The starting design was a 69-residue minibinder whose three helices and connecting loops sat against a DUF1499 domain-containing protein from a Planctomycetota bacterium. All structures and binding effects described here came from a prediction model, not from laboratory measurement.

Target sequence: MGCSTSDSEEHPGLKPVRVPIRRESVFEEAKNLASELPGWRVVRADEREFVIVCERAGGMLAPASTVTIRVEGPEGLPSATVHCSSESRGGLFARDRQNVLEFMTPFRRRVC

Starting design: NNSENDSPMERRIKRRLLPFVRLYLERKSPGNPRMPRLAMREVEGLSFPEFIRWIKRQIANERIDREAQ

Structure prediction before any mutation:
Amino acid sequence: MGCSTSDSEEHPGLKPVRVPIRRESVFEEAKNLASELPGWRVVRADEREFVIVCERAGGMLAPASTVTIRVEGPEGLPSATVHCSSESRGGLFARDRQNVLEFMTPFRRRVC
Amino acid sequence: NNSENDSPMERRIKRRLLPFVRLYLERKSPGNPRMPRLAMREVEGLSFPEFIRWIKRQIANERIDREAQ
């Protein structure tokens, strides 16, 4: 049920990204990328909690999904971790793993 | 710039370590030269206690990344 980045994931694209930049700057890069992805709509970008919530419209056989991007890190230090998770409104042909990869793959290239 | 209250000894130690920090950051982002430059500016502005805390955090992060392989 859904997909989330985790250090225990074997696929490198499903691991979190650690970046030696302040969470505010990383959040802006994440927001910019999320705004560029085809078929994605940014519903909420919370600069206080460093959370971006997106919706991805359903397709012919795929349900709509909510993709959440979280940026974590200590205040005032240039060190941040980026997570992405996806949950779908139906389970049979859910694209949650694909959603996480569609964000995390290009994001890793932007910051690494 | 949070370093204005650092002691002369602390400034000296940090100054000697910064070239190694630069090499680390360059290796971490080989395809993105903008990233090491941004990171260095922020690290240079840290107070000495913040700088040490940052180093410890990078060591911990690198251990997590290697063990997750």
């Amino acid at each position: 049920m859904g997909c989330s980045t985790s250090d225990s994931e074997e696929h490198p694209g499903l691991k979190p990204v650690r970046v030696p930049i302040r969470r505010e700057s990383v959040f802006e890069e994440a927001k910019n990328l999320a705004s560029e992805l085809p078929g994605w709509r940014v519903v909420r970008a919370d600069e206080r909690e460093f959370v971006i919530v997106c919706e991805r419209a359903g397709g012919m056989l795929a349900p709509a999904s909510t993709v959440t991007i979280r940026v974590e890190g200590p205040e005032g230090l240039p060190s941040a971790t980026v997570h992405c998770s996806s949950e779908s409104r139906g389970g049979l042909f859910a694209r949650d793993r694909q959603n996480v990869l569609e964000f995390m793959t290009p994001f890793r290239r932007r910051v690494c | 710039n949070n370093s204005e209250n650092d002691s002369p000894m602390e400034r000296r130690i940090k100054r000697r370590l910064l070239p190694f920090v630069r090499l680390y950051l360059e290796r971490k982002s080989p395809g993105n030269p903008r990233m090491p430059r941004l990171a260095m500016r922020e690290v240079e502005g840290l107070s000495f206690p913040e700088f040490i805390r940052w180093i410890k955090r990078q060591i911990a992060n690198e251990r997590i990344d290697r063990e997750a392989q």

The binder's Leu25 and Lys28 in helix 1 and Ala39 in helix 2 gathered around target Pro20, while its Met35 lay against target Ile21 and Val111. Binder Leu46, Arg53, Trp54, Arg57 and Gln58 covered the target loop from Pro74 to Ser79. Salt bridges joined binder Arg34, Glu42 and Asp65 to target Glu29, Arg22 and Arg18, respectively. Each variant made one substitution in the parent sequence, meaning the best design up to that point.

After E42D, the binder showed about the same predicted affinity as the parent sequence. In helix 2, Glu42 had rested against target Arg22 and Pro78 and formed a salt bridge with the arginine. Aspartate kept all of this despite being one methylene shorter, and the parent sequence was retained.

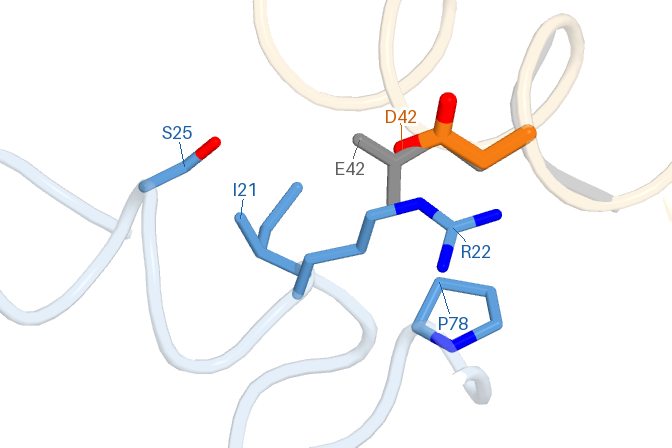
E42D beside target Arg22 and Pro78, with the old side chain in gray, the new one in orange and target residues in blue. The close-ups each come from a single predicted structure, whose polar contacts are dashed; some don't hold up in repeat predictions, and the text doesn't count them.

Predicted binding after D65N was reduced. Near the end of helix 3, Asp65 had paired with target Arg18 while lying close to the like charge of target Asp7. Neutral asparagine removed that repulsion but only grazed Arg18, suggesting that the salt bridge was worth more than the repulsion cost. Asp65 stayed.

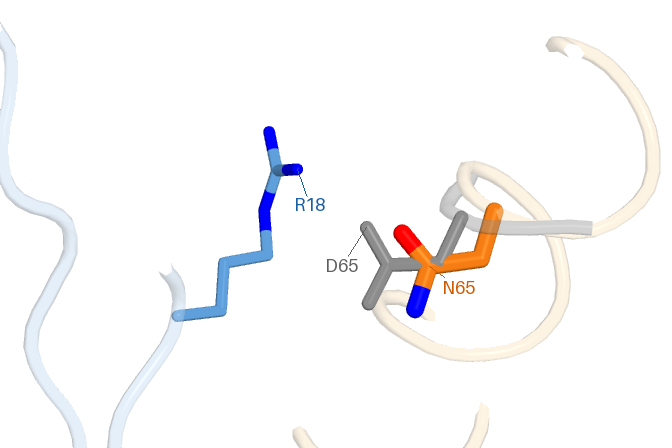
D65N shown with target Arg18.

As a result of W54V, computed affinity fell steeply. Trp54 in helix 3 had lain against target Leu77 and Pro78 and hydrogen-bonded to the Pro78 backbone. With valine, the model could not place the binder reliably, so there were no new contacts to interpret. Valine is small, lacks a side-chain donor and, being branched at its beta carbon, suits helices poorly, but this variant could not separate those effects. It was dropped.

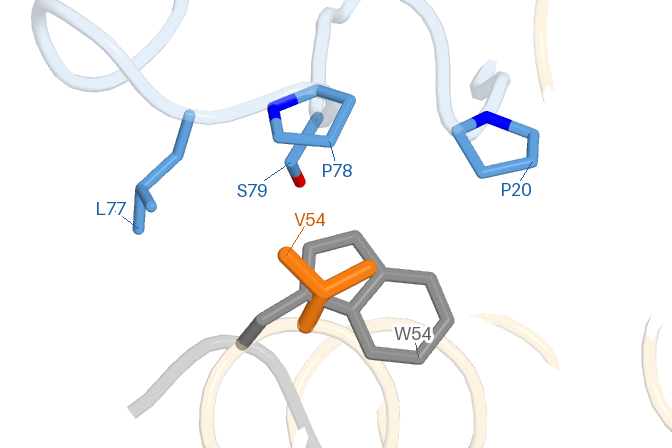
W54V shown with target Pro20, Leu77, Pro78 and Ser79.

A39V left modelled affinity on a par with the parent sequence. This helix 2 position traded alanine's contact with target Pro20 for a valine contact with target Pro78. Elsewhere, binder Arg34 lost its salt bridge, Met35 left target Val111, and Leu46 left Pro78. The extra bulk seemed to be absorbed by rearrangement with no net benefit, so alanine was kept.

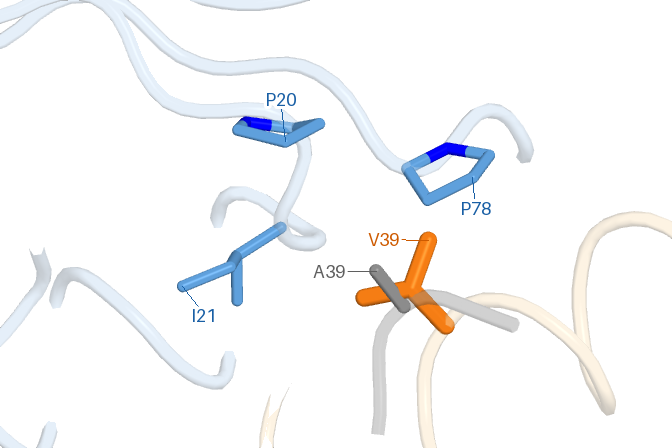
A39V near target Pro20, Ile21 and Pro78.

Binding after Q58V was predicted to be much weaker. Gln58 in helix 3 had hydrogen-bonded to target Ser79, whereas valine found no lasting contact, and the bridge from binder Arg34 to target Glu29 also disappeared. A short nonpolar side chain cannot partner a serine in this way, which probably contributed to the loss. Gln58 remained.

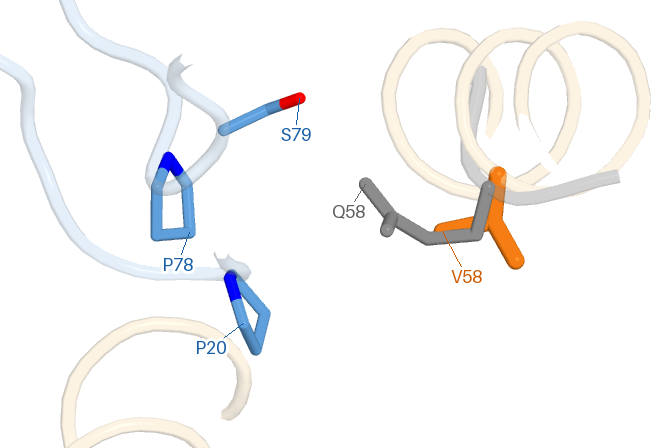
Q58V near target Pro20, Pro78 and Ser79.

With V43A, expected affinity held. Val43 in helix 2 had only brushed target Pro78, so little was given up when alanine made no consistent contact. Binder Leu38 picked up target Ile21, while binder Arg53 let go of target Leu77. The parent sequence was unchanged.

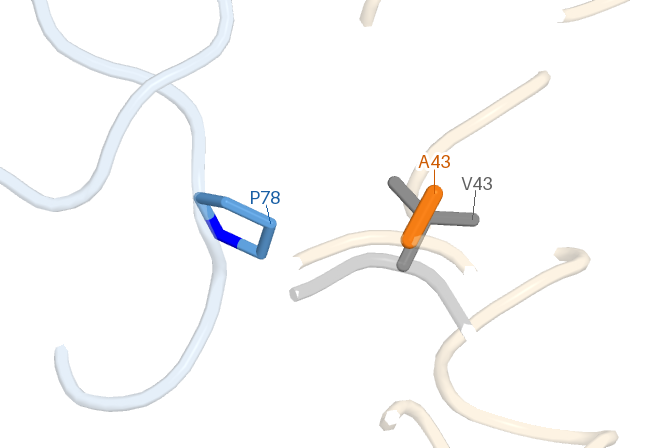
V43A shown with target Pro78.

After V43K, the binder showed a large loss in predicted affinity. Lysine touched the target more than valine had, leaning on Pro78 and hydrogen-bonding to the Pro20 backbone. Binder Glu42 gained target Ile21 and Trp54 gained Pro20, while binder Leu46 and Ile64 lost target Leu77 and Asp7, respectively. These exchanges did not explain so large a drop. One possibility was the cost of stripping water from a charge placed between two prolines. Valine was retained.

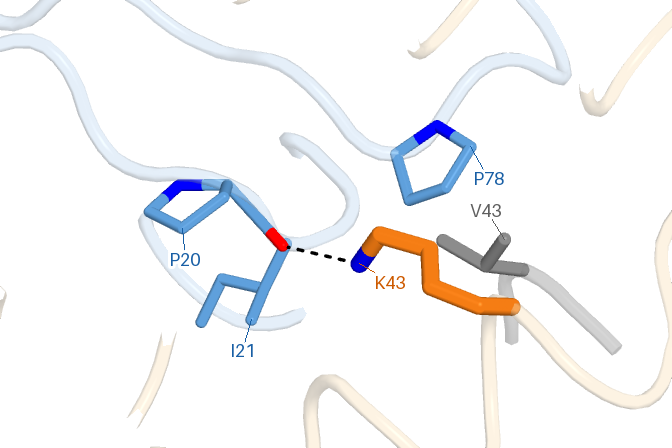
V43K beside target Pro20, Ile21 and Pro78.

Modelled binding after L25F was sharply reduced. Leucine and phenylalanine both met target Pro20 from helix 1, so the contacts offered no explanation. The larger, more rigid ring may have fitted poorly in the space available, and it was not carried forward.

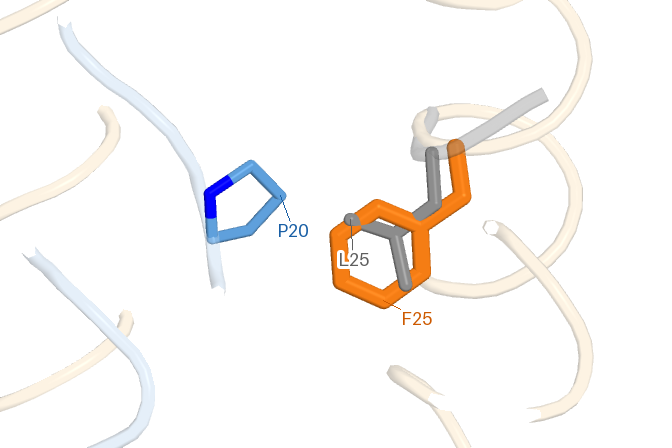
L25F shown with target Pro20.

Following R57K, computed affinity stayed about level. Arg57 in helix 3 had lain along target Pro74 and Ser79 and hydrogen-bonded to the serine. Lysine scarcely reached either, but binder Asn61 formed its own hydrogen bond to Ser79, perhaps compensating. The starting design remained the parent sequence.

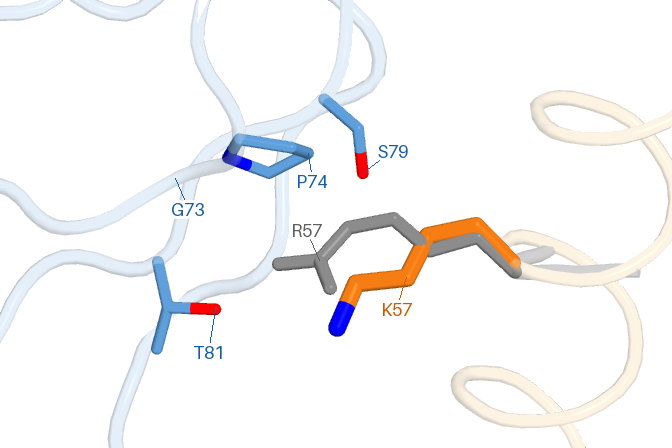
R57K near target Gly73, Pro74, Ser79 and Thr81.

S29L brought a gain in predicted affinity over the parent sequence. In the loop after helix 1, Ser29 had touched target Cys112. Leucine instead settled on target Pro20 and Ile21, and binder Gly31 gained a backbone-to-backbone hydrogen bond with Cys112. Covering that nonpolar patch and securing the loop apparently outweighed the loss of binder Glu42's salt bridge and of the contact between binder Ile64 and target Asp7. This variant became the parent sequence.

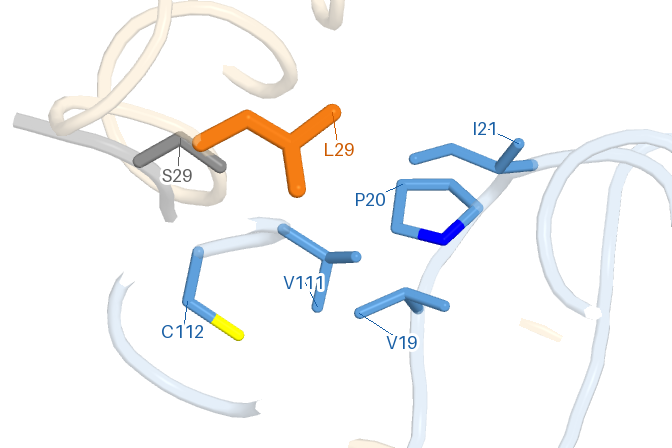
S29L among target Val19, Pro20, Ile21, Val111 and Cys112.

Predicted binding after L25F, now alongside Leu29, was again far weaker. Both side chains still contacted target Pro20. Binder Tyr24 joined them there, and binder Glu42 exchanged a hydrogen bond to the target Arg22 backbone for a salt bridge with that residue. The same result in two backgrounds supported the inference that the ring was a poor fit, and Leu25 stayed.

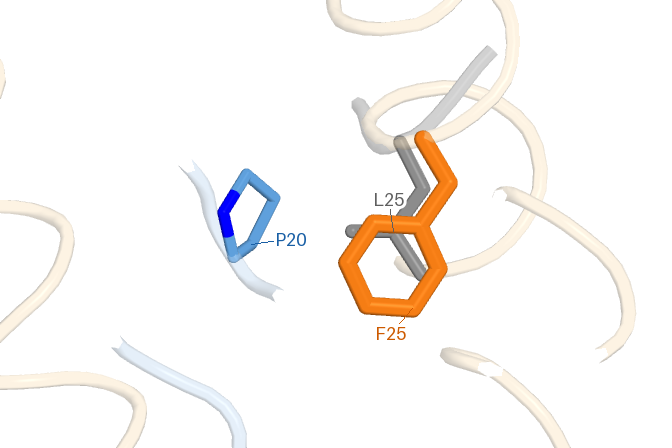
L25F in the Leu29 background, shown with target Pro20.

When R57K was repeated in the new parent sequence, expected affinity held. Lysine again gave up the hydrogen bond and only skimmed target Pro74 and Ser79, and binder Glu50 lost contact with target Leu77. No replacement bond appeared this time, suggesting that arginine's contacts contributed little. The substitution was not adopted.

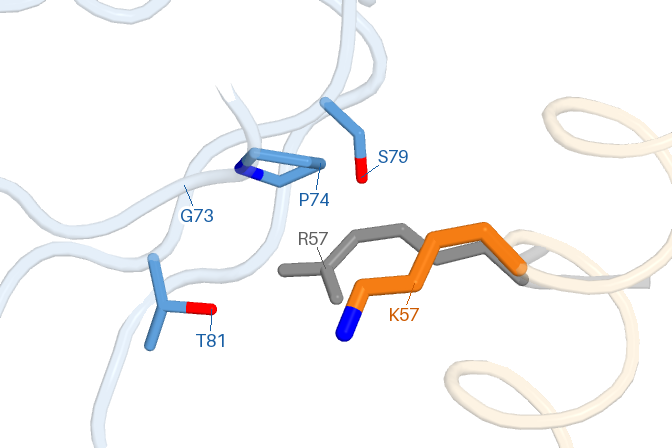
R57K in the Leu29 background, shown with target Pro74 and Ser79.

After L29I, the binder showed a large loss in modelled affinity. Isoleucine kept leucine's contacts with target Pro20 and Ile21 and added Cys112. Binder Glu42 switched from its backbone hydrogen bond to a salt bridge with target Arg22, and binder Glu50 left target Leu77. The contacts alone did not account for the drop. Since the two side chains are isomers, shape was the likelier cause, with branching next to the backbone possibly straining the loop. Leu29 was kept.

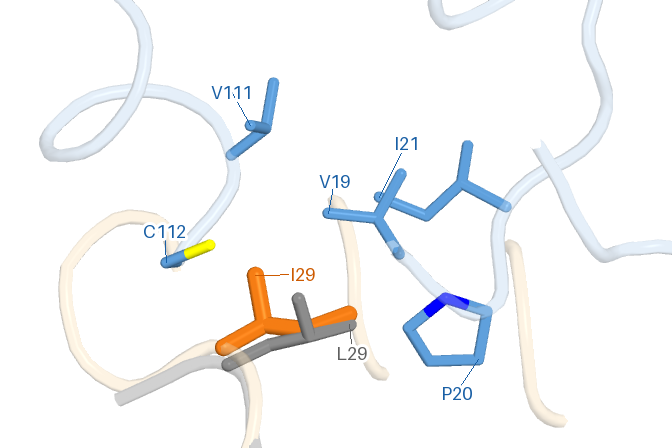
L29I beside target Pro20, Ile21 and Cys112.

Predicted binding after W54A was essentially unchanged. In this parent sequence, Trp54 had touched target Pro20 and Pro78 and hydrogen-bonded to the latter's backbone. Alanine kept only a nonpolar contact with Pro78. Binder Lys28, Leu46 and Gln58 also lost their respective links to target Pro20, Leu77 and Ser79, while binder Glu42 gained target Ile21. The contacts did not explain this tolerance. Alanine may have suited the helix better than valine, or Leu29 may have made the interface less dependent on this region, but the differing backgrounds left that unresolved. Trp54 remained.

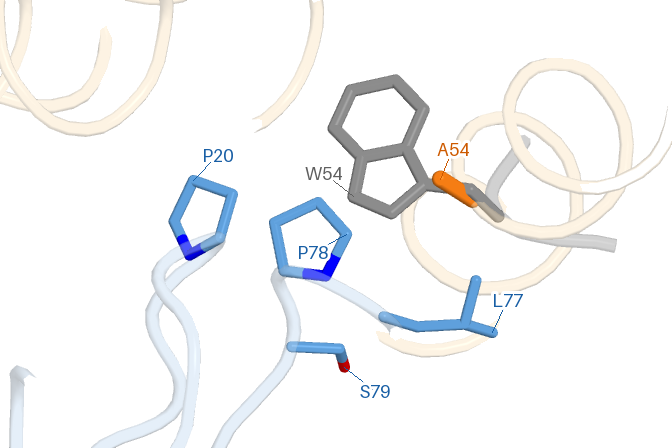
W54A shown with target Pro20, Leu77, Pro78 and Ser79.

As a result of E42Q, computed affinity increased. Glutamine preserved glutamate's contacts with target Arg22 and Pro78, including the hydrogen bond to the Arg22 backbone, and added a hydrogen bond to target Ser25. The salt bridge was already absent from the parent sequence, so losing the charge probably cost little, and an amide can both donate and accept hydrogen bonds. This variant became the parent sequence.

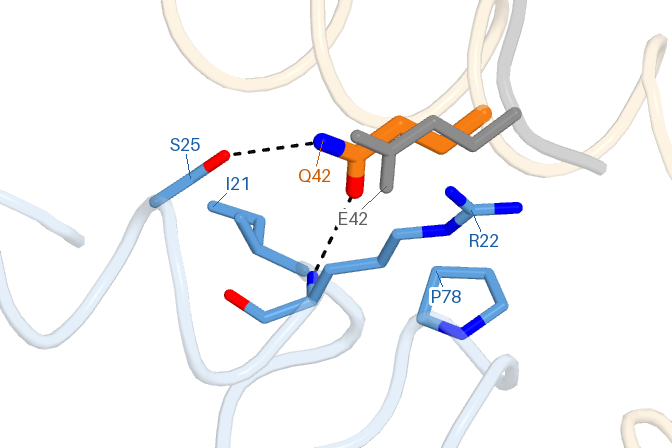
E42Q near target Ile21, Arg22, Ser25 and Pro78.

After L29Y, predicted affinity roughly matched that of the parent sequence. Leucine had covered target Val19, Pro20 and Ile21, whereas tyrosine lay on Pro20 and Cys112. Binder Met35 spread onto Val19 and Pro20, and binder Asn32 hydrogen-bonded to the target Val111 backbone. Those gains seemed to offset the loss of binder Gly31's bond to Cys112 and of the contacts from binder Lys28 to Pro20 and Glu50 to Leu77. Tolerance of tyrosine fitted the idea that beta branching mattered more here than bulk. Leucine was retained.

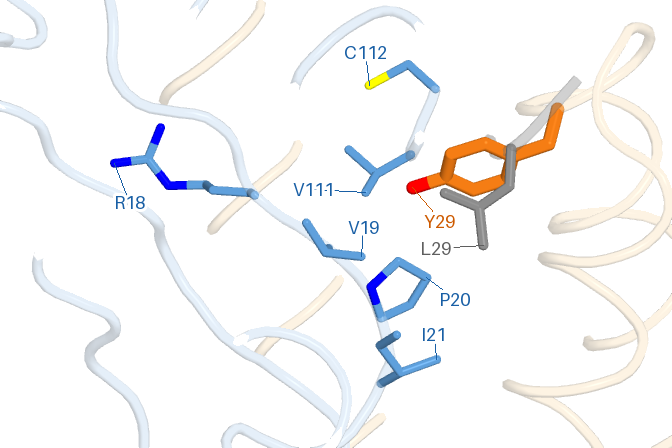
L29Y among target Val19, Pro20, Ile21, Val111 and Cys112.

The best design overall was S29L+E42Q, which had a confidently modelled interface and was predicted to bind far better than the starting design.

Final design: NNSENDSPMERRIKRRLLPFVRLYLERKLPGNPRMPRLAMRQVEGLSFPEFIRWIKRQIANERIDREAQ

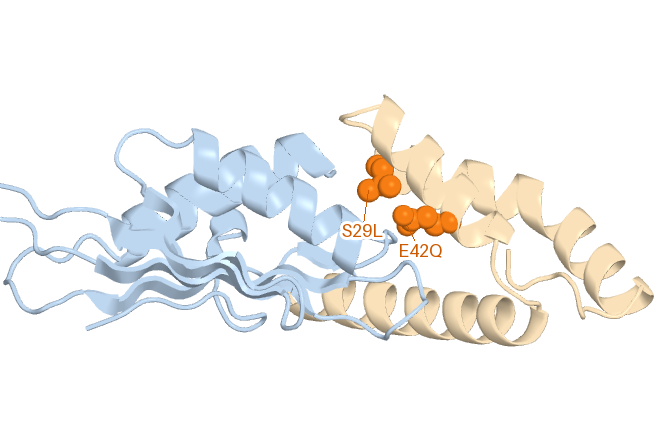
The whole final complex, with the target in pale blue, the binder in pale orange and the side chains changed by S29L+E42Q as orange spheres.

Taken together, the predictions favored nonpolar cover over target Val19, Pro20 and Ile21, supplied by binder Leu25 and Leu29 with Met35 alongside. Around that patch they favored well-matched polar partners: a neutral amide at binder position 42 for target Ser25 and the Arg22 backbone, glutamine at 58 for target Ser79, and a negative charge at 65 for target Arg18. Binder Trp54 spanned target Pro20 and Pro78, although alanine was tolerated there in the Leu29 background. Valine at binder position 39, alanine at 43, lysine at 57 and tyrosine in place of Leu29 made little predicted difference. The choices the predictions disfavored were phenylalanine at binder position 25, isoleucine at 29, lysine at 43, valine at 54 or 58, and asparagine at 65. Side-chain shape and suitable polarity appeared to matter more to this target than simply adding contacts.